# Antibody Fv variants against a Bacteroidia DUF5606 domain-containing protein

Target, a DUF5606 domain-containing protein from Bacteroidia (residues unprefixed): MLKTILSISGKPGLYKLISQGKNMLIVESISADKKRFPAYGNEKIISLADIAMYTNDAEVPLCNVLDSMKTKENAAVATIDPKKATSEQLREYMAEVLPDFDRDRVHIADIKKLISWYNLLISNGITEFKAETEAEKEEVVAE

Starting Fv (heavy chain H: and light chain L:, each numbered sequentially): VH: QVQLQESGPGLVKPSETLSLTCTVSGFGVSFAMLHWVRQAPGKGLEWLGVIYFLGLTNYNTPFTSRLTISVDTSKNQFSLKLSSVTAADTAVYYCARMKLMVIEHWGQGTLVTVSS VL: EIVLTQSPDFQSVTPKEKVTITCRASQSVGYDLHWYQQKPDQSPKLLIKHASALNSGIPSRFSGSGSGTDFTLTINSLEAEDAATYYCQQSYTSSLTFGQGTKLEIK

The two are predicted to dock like this:
Amino acid sequence: MLKTILSISGKPGLYKLISQGKNMLIVESISADKKRFPAYGNEKIISLADIAMYTNDAEVPLCNVLDSMKTKENAAVATIDPKKATSEQLREYMAEVLPDFDRDRVHIADIKKLISWYNLLISNGITEFKAETEAEKEEVVAE
Amino acid sequence: QVQLQESGPGLVKPSETLSLTCTVSGFGVSFAMLHWVRQAPGKGLEWLGVIYFLGLTNYNTPFTSRLTISVDTSKNQFSLKLSSVTAADTAVYYCARMKLMVIEHWGQGTLVTVSS
Amino acid sequence: EIVLTQSPDFQSVTPKEKVTITCRASQSVGYDLHWYQQKPDQSPKLLIKHASALNSGIPSRFSGSGSGTDFTLTINSLEAEDAATYYCQQSYTSSLTFGQGTKLEIK
């Protein structure tokens, strides 16, 4: 599921992969207006399935962090407001979601972005965050 | 278990097209970030380009007019074509997979010599 | 283009010594700097990811530090098998670059 959800550097929010063209993608804003536009290979385009968050031991895939948030919030939008919360409130929230997060490398802006992305996905009906392993699970699911 | 294996001719004549294939296992190529990197004898590593999202490419600037990277999802392969080669293109060519924004898995590399 | 400059280019070292290799980026790359080891006739091997995270299976004598523009790879108590060329690499931009390499030889 998250494989087709994209972050594009310099553009706010998240985007759904709609189709591919000649050396470009057609993406759709995950928002009420659902605008579509091209995205090109020289832009830094990252699938959410390929994002991780730092811990003191190892990186944890974003899908696991989002799933932890879904469990904590009972699949509703987050109870913390990332625009109004203090830095300490954001870190306390992050510690509940990912207890071993790296406090030096995970910045407040990253926590705010995480919460905003979670809320955006939940509000737009994207609630399945666990990534499947690549080739083998895809073959099984096809039947 | 992720594995990558380069294959192709070891000798290419000047002005012709260098063509290599990377066969992968342990992951599907559809949304993978797949890189080509080369290393001239006795020199450092040089990034050539990446293919991801079923065909979106980004090439290192010196190669934009000569380089084509493509994917064949039915064969779980991706390929490199470098046109108009010269002796300067003699190198070991590696295919590599990036995951979580880090290249961890590399093929064993294949030497391509450009010579008359 | 982000240029990565390693220092030194070459170092001859004695086993059990502490070895430090530096990598300087021409502009900030945050924590998106990785370290690779390459032995002769072998593929590069990932040692350190995201500036300081030790890759699975890499001995704890390897460590990395830094952020932004200045990064360091450290080998505490060098072993003979560590003779290799070491490269830093950034993934901050969509166009990846490698440092020029640092060759370590054992005396």
């Amino acid at each position: 599921m998250l494989k087709t959800i994209l972050s594009i550097s310099g553009k706010p929010g998240l985007y759904k992969l709609i189709s591919q063209g000649k050396n470009m993608l057609i993406v759709e804003s995950i928002s009420a207006d659902k605008k579509r536009f091209p995205a090109y290979g020289n832009e830094k385009i990252i699938s959410l399935a390929d994002i991780a968050m730092y811990t003191n031991d190892a990186e944890v895939p974003l899908c696991n962090v989002l799933d932890s948030m879904k469990t904590k919030e009972n699949a509703a939008v987050a109870t913390i407001d990332p625009k109004k919360a203090t830095s300490e409130q954001l870190r306390e929230y992050m510690a509940e979601v990912l207890p071993d997060f790296d406090r030096d490398r995970v910045h407040i802006a990253d926590i705010k972005k995480l919460i905003s992305w979670y809320n955006l996905l939940i509000s737009n009906g994207i609630t399945e965050f666990k990534a499947e392993t690549e080739a083998e699970k895809e073959e099984v699911v096809a039947e | 278990q992720v594995q990558l294996q380069e294959s192709g001719p070891g000798l290419v004549k000047p002005s012709e097209t260098l063509s290599l294939t990377c066969t992968v296992s342990g992951f599907g190529v559809s949304f993978a970030m797949l890189h080509w990197v080369r290393q001239a004898p006795g020199k450092g590593l040089e990034w050539l380009g990446v293919i991801y999202f079923l065909g979106l490419t980004n090439y290192n600037t010196p190669f934009t007019s000569r380089l084509t990277i493509s994917v064949d999802t039915s064969k779980n392969q991706f390929s490199l074509k470098l046109s108009s080669v010269t002796a300067a293109d003699t190198a070991v060519y590696y295919c590599a997979r990036m995951k979580l924004m880090v290249i961890e898995h590399w093929g064993q590399g294949t030497l391509v010599t450009v010579s008359s | 283009e982000i240029v990565l400059t390693q220092s030194p280019d070459f170092q001859s070292v004695t086993p059990k010594e502490k070895v430090t290799i530096t990598c300087r980026a021409s502009q900030s790359v945050g924590y998106d700097l990785h370290w690779y080891q390459q032995k002769p006739d072998q593929s590069p091997k990932l040692l350190i990811k995201h500036a300081s995270a030790l890759n699975s299976g890499i001995p704890s004598r390897f460590s990395g530090s830094g952020s932004g523009t200045d990064f360091t790879l450290t080998i505490n108590s060098l072993e003979a098998e560590d003779a290799a060329t070491y490269y830093c690499q950034q993934s901050y931009t969509s166009s990846l670059t490698f440092g020029q390499g640092t060759k370590l030889e054992i005396k």

Every structure and binding outcome here came from computation rather than measurement.

## 1. L:D32V

Compared with the starting sequence, the variant carrying L:D32V showed a loss of predicted affinity. L:Asp32, in CDR-L1, had only grazed target Lys44. The variant could not be placed reliably on the target, so its contacts offered no explanation, although an acid near that lysine may have been electrostatically useful. Aspartate was kept.

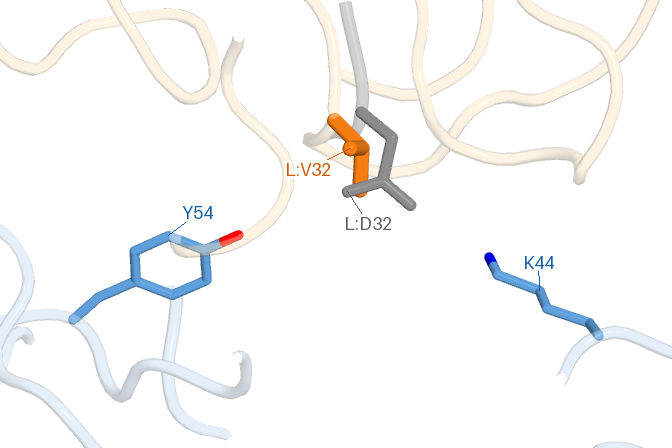
Close-up of L:D32V, with the old side chain in gray, the new one in orange, and target Lys44 and Tyr54 in blue. Only one of the repeated predictions is pictured each time, with dashes for its possible hydrogen bonds; the discussion ignores those that don't recur across predictions.

## 2. H:L100Y

When the binder carried H:L100Y, its predicted affinity rose sharply. H:Leu100, in CDR-H3, had rested against Asp50 and Ala52, with a backbone hydrogen bond to Asp50. Tyrosine kept these contacts and also reached Ile51 and Glu59, while H:Asn58 gained contact with Asn42. The larger aromatic side chain probably covered this stretch of strand more fully. This variant became the parent sequence.

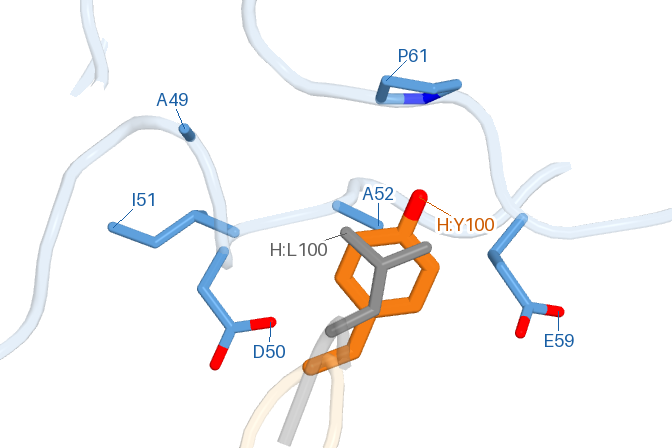
H:L100Y with target Ala49 to Ala52, Glu59 and Pro61.

## 3. L:S94T

Carrying L:S94T, the binder was predicted to attach less firmly than the parent sequence. L:Ser94, in CDR-L3, had hydrogen-bonded to the Asn42 backbone and lain against Lys44. Threonine kept only the Lys44 contact. Elsewhere, L:Ser52 gained a hydrogen bond to Arg105, but H:Asn58 left Asn42 and L:Ser91 lost its backbone hydrogen bond to Lys44. The extra methyl group may have disturbed the fit against this target loop, and serine was retained.

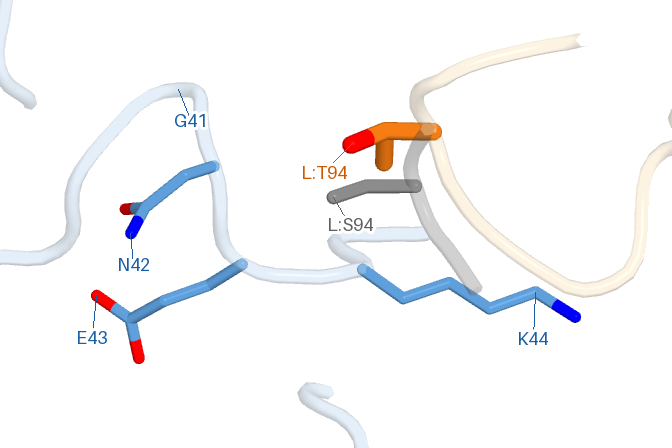
L:S94T with target Gly41, Asn42, Glu43 and Lys44.

## 4. L:A53L

Modelling L:A53L suggested poorer binding. L:Ala53, in CDR-L2, had touched Tyr54 and Arg105, whereas leucine touched only Tyr54. L:Tyr31 switched from His107 to Arg105, H:Lys99 formed a salt bridge with Asp50, and H:Tyr100 reached Pro61. The added bulk seemed to shift the interface without improving its fit, so alanine stayed.

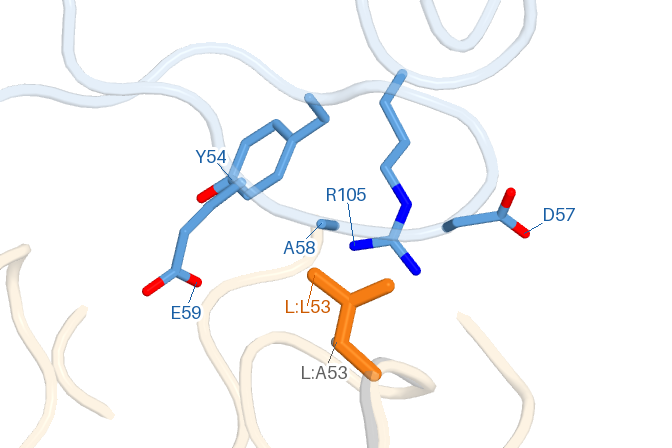
L:A53L with target Tyr54, Glu59 and Arg105, the parent binder superposed on the variant's pose.

## 5. H:F31V

For predicted binding, H:F31V was harmful. The ring of H:Phe31, in CDR-H1, had leaned on Lys3, which the shorter valine scarcely reached. An aromatic face can cover the aliphatic part of a lysine, and losing that cover plausibly explained the decline. The mutation was dropped.

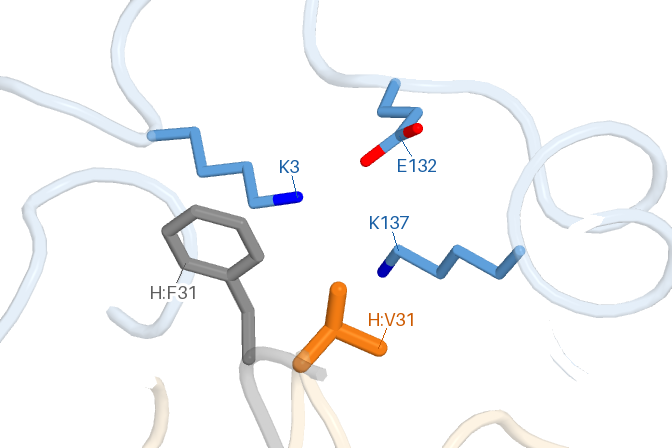
H:F31V with target Lys3, Glu132 and Lys137.

## 6. H:Y100E

Relative to the parent sequence, the H:Y100E variant lost predicted affinity. Glutamate preserved the backbone hydrogen bond to Asp50 and the contact with Ala52, but gave up tyrosine's packing against Asp50, Ile51 and Glu59. It also placed a negative charge beside Glu59. Repulsion and reduced coverage probably outweighed new contacts from H:Tyr52 to Gly41 and from H:Met101 to Lys44. Tyrosine was kept.

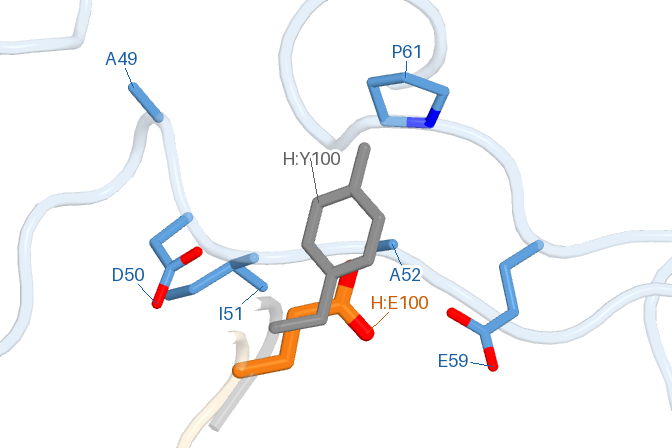
H:Y100E with target Asp50, Ile51, Ala52 and Glu59.

## 7. L:Y92M

With L:Y92M in place, computed affinity held roughly steady. Tyrosine and methionine at this CDR-L3 position made the same backbone hydrogen bond to Lys44. A main-chain contact need not depend on the side chain, which likely explained the tolerance. The parent sequence was unchanged.

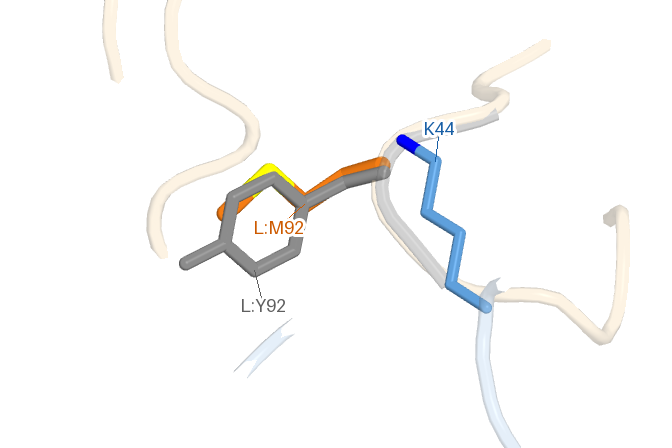
L:Y92M with target Lys44.

## 8. H:F31Q

The binder carrying H:F31Q was expected to hold the target less firmly. Glutamine exchanged the ring's contact with Lys3 for a hydrogen bond to Glu134, and H:Phe53 lost contact with Ile45. Together with the valine result, this suggested that aromatic packing on Lys3 was worth more than either a smaller hydrophobic group or a new polar bond. Phenylalanine stayed.

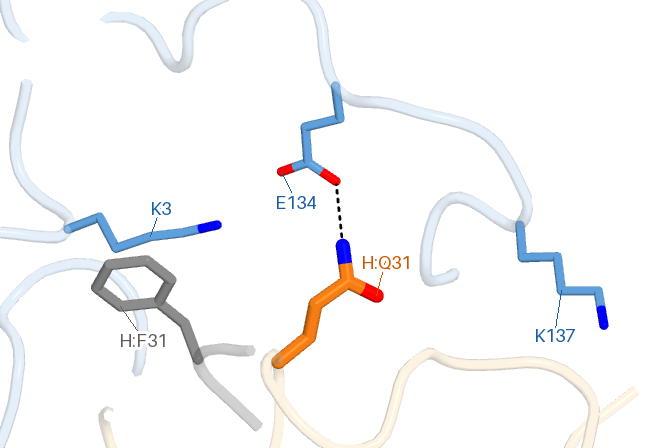
H:F31Q with target Lys3, Glu134 and Lys137.

## 9. H:L54D

The prediction for H:L54D pointed to far poorer binding. H:Leu54, in CDR-H2, had packed against Gln20 and made a backbone hydrogen bond to it. No dependable pose emerged for the variant, leaving the cause uncertain. One possibility was the cost of stripping water from a carboxylate near Leu17 and Leu25. The mutation was not carried forward.

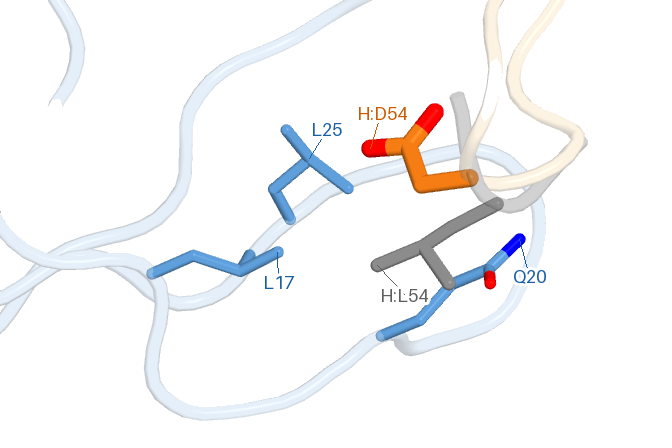
H:L54D with target Leu17, Gln20 and Leu25, the variant superposed on the parent's pose.

## 10. H:L56T

H:L56T was very damaging to predicted binding. H:Leu56, also in CDR-H2, had nestled among Asn23, Met24, Leu25, Tyr40 and Gly41. The variant's placement was too uncertain to read contacts from, but the shorter, more polar threonine presumably could not fill this partly hydrophobic site. Leucine was retained.

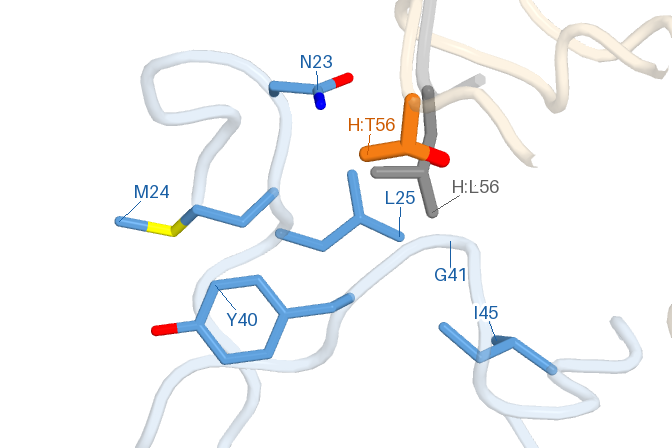
H:L56T with target Asn23 to Leu25, Tyr40, Gly41 and Ile45.

## 11. H:F27A

Against the parent sequence, the H:F27A variant showed essentially no change in predicted affinity. H:Phe27, in CDR-H1, had no consistent target contact, and alanine only brushed Glu139, Val140 and Val141. L:Tyr31 gained a hydrogen bond to His107, while H:Asn58 lost its packing on Asn42 and L:Ser94 its packing on Lys44. The position appeared peripheral, and the mutation was not adopted.

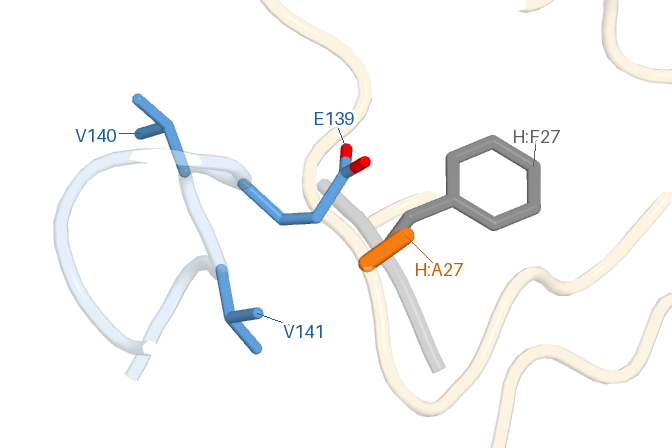
H:F27A with target Glu139, Val140 and Val141.

## 12. H:Y100H

When the binder carried H:Y100H, its modelled affinity fell. Histidine kept the backbone hydrogen bond to Asp50 and the contacts with Ile51 and Ala52, and it hydrogen-bonded to Glu59. However, tyrosine's packing against Asp50 and Glu59 disappeared. H:Met101 gained contact with Lys44, but H:Phe53 came away from Leu25 and Ile45. With leucine, glutamate and histidine all ranking below tyrosine, broad coverage by a large ring seemed to matter most here. Tyrosine stayed.

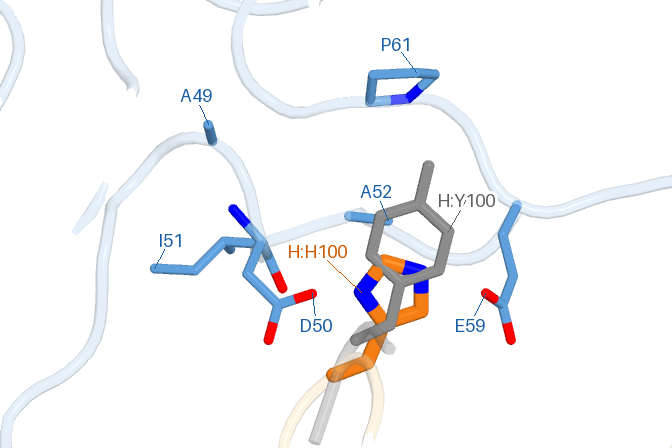
H:Y100H with target Asp50, Ile51, Ala52 and Glu59.

## 13. H:M101Q

Carrying H:M101Q, the binder was predicted to attach more firmly. In the parent sequence, H:Met101 of CDR-H3 had simply rested on Ile46. Glutamine kept that contact, hydrogen-bonded to Lys44 and Asp50, and made a backbone hydrogen bond to Asp50. Similar in length to methionine, it can both donate and accept hydrogen bonds, which probably suited a site between opposite charges.

The light chain meanwhile loosened around Lys44, losing the L:Asp32 salt bridge, the L:Tyr92 backbone hydrogen bond and the L:Ser94 packing, although L:Ser94 gained a hydrogen bond to the Gly41 backbone. This variant became the parent sequence.

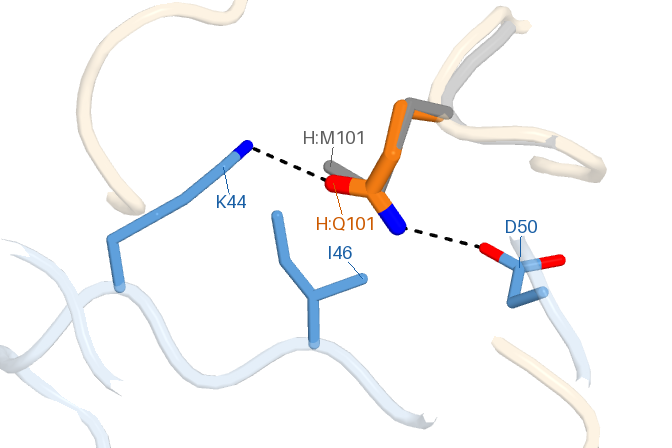
H:M101Q with target Lys44, Ile46 and Asp50.

## 14. H:L54Q

Modelling H:L54Q suggested largely unchanged binding. Leucine had packed against Gln20, whereas glutamine only skimmed it, and H:Tyr52 lost its hydrogen bond to the Gly41 backbone. Since a neutral polar residue was tolerated, aspartate's earlier penalty more likely reflected its charge or shorter shape than the removal of leucine. The parent sequence kept leucine.

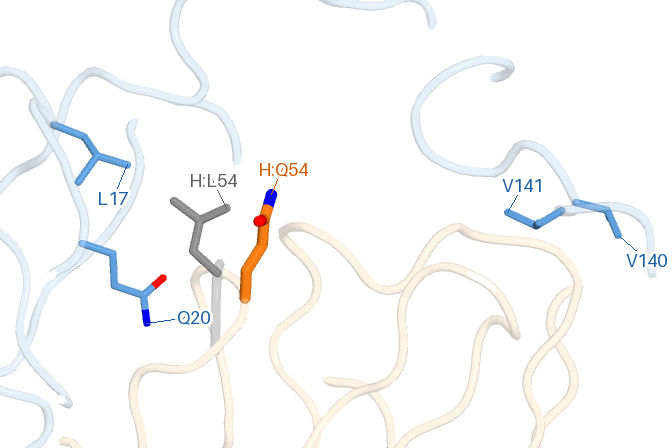
H:L54Q with target Leu17, Gln20, Val140 and Val141.

## 15. H:E104R

For predicted binding, H:E104R was beneficial. H:Glu104, in CDR-H3, had made no lasting target contact, while arginine formed a salt bridge with Glu59. H:Tyr52 lost its hydrogen bonds to the Gly41 and Glu43 backbones, and H:Leu54 its packing on Gln20. A long, positive side chain facing an acidic surface apparently outweighed those losses, and the mutation was kept.

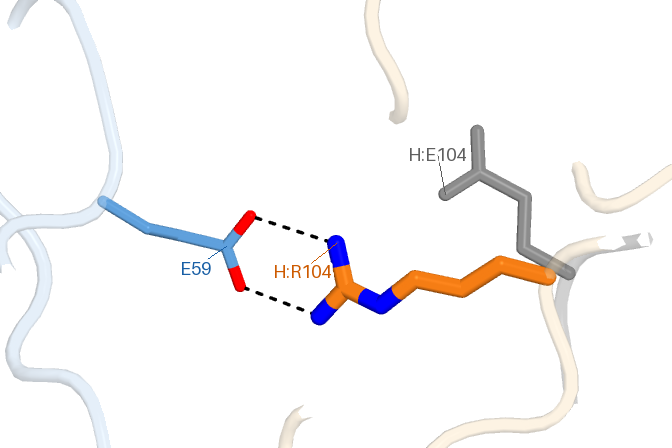
H:E104R with target Glu59.

## Final design

The best variant, H:L100Y/H:M101Q/H:E104R, had a confidently modelled interface and ranked far above the start in predicted binding.

Final Fv: VH: QVQLQESGPGLVKPSETLSLTCTVSGFGVSFAMLHWVRQAPGKGLEWLGVIYFLGLTNYNTPFTSRLTISVDTSKNQFSLKLSSVTAADTAVYYCARMKYQVIRHWGQGTLVTVSS VL: EIVLTQSPDFQSVTPKEKVTITCRASQSVGYDLHWYQQKPDQSPKLLIKHASALNSGIPSRFSGSGSGTDFTLTINSLEAEDAATYYCQQSYTSSLTFGQGTKLEIK

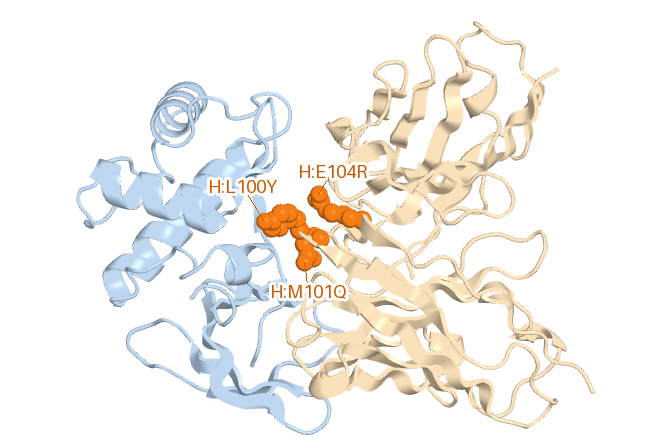
The whole final complex, with the target in pale blue, the binder in pale orange and the H:L100Y/H:M101Q/H:E104R side chains as orange spheres.

## What the target wants from a binder

The predictions favored a CDR-H3 matched to the acidic surface around Asp50 and Glu59. That meant a large aromatic at H:100 covering Asp50 to Ala52, a neutral amide at H:101 lying on Ile46 and bonding to Asp50, and a long positive side chain at H:104 pairing with Glu59.

They also favored hydrophobic packing elsewhere on the heavy chain, with leucine at H:56 among Met24, Leu25 and Tyr40, and an aromatic ring at H:31 against Lys3. H:Phe53 contacted Leu6, Leu25 and Ile45, though it was never varied. On the light chain, small residues fared better: alanine at L:53 beside Tyr54 and Arg105, and serine at L:94 bonding to the Asn42 backbone.

The predictions weighed most heavily against aspartate at H:54 and threonine at H:56. They also disfavored smaller or acidic residues at H:100, valine or glutamine at H:31, added bulk at L:53 or L:94, and valine at L:32. Alanine at H:27, glutamine at H:54 and methionine at L:92 were tolerated without predicted gain.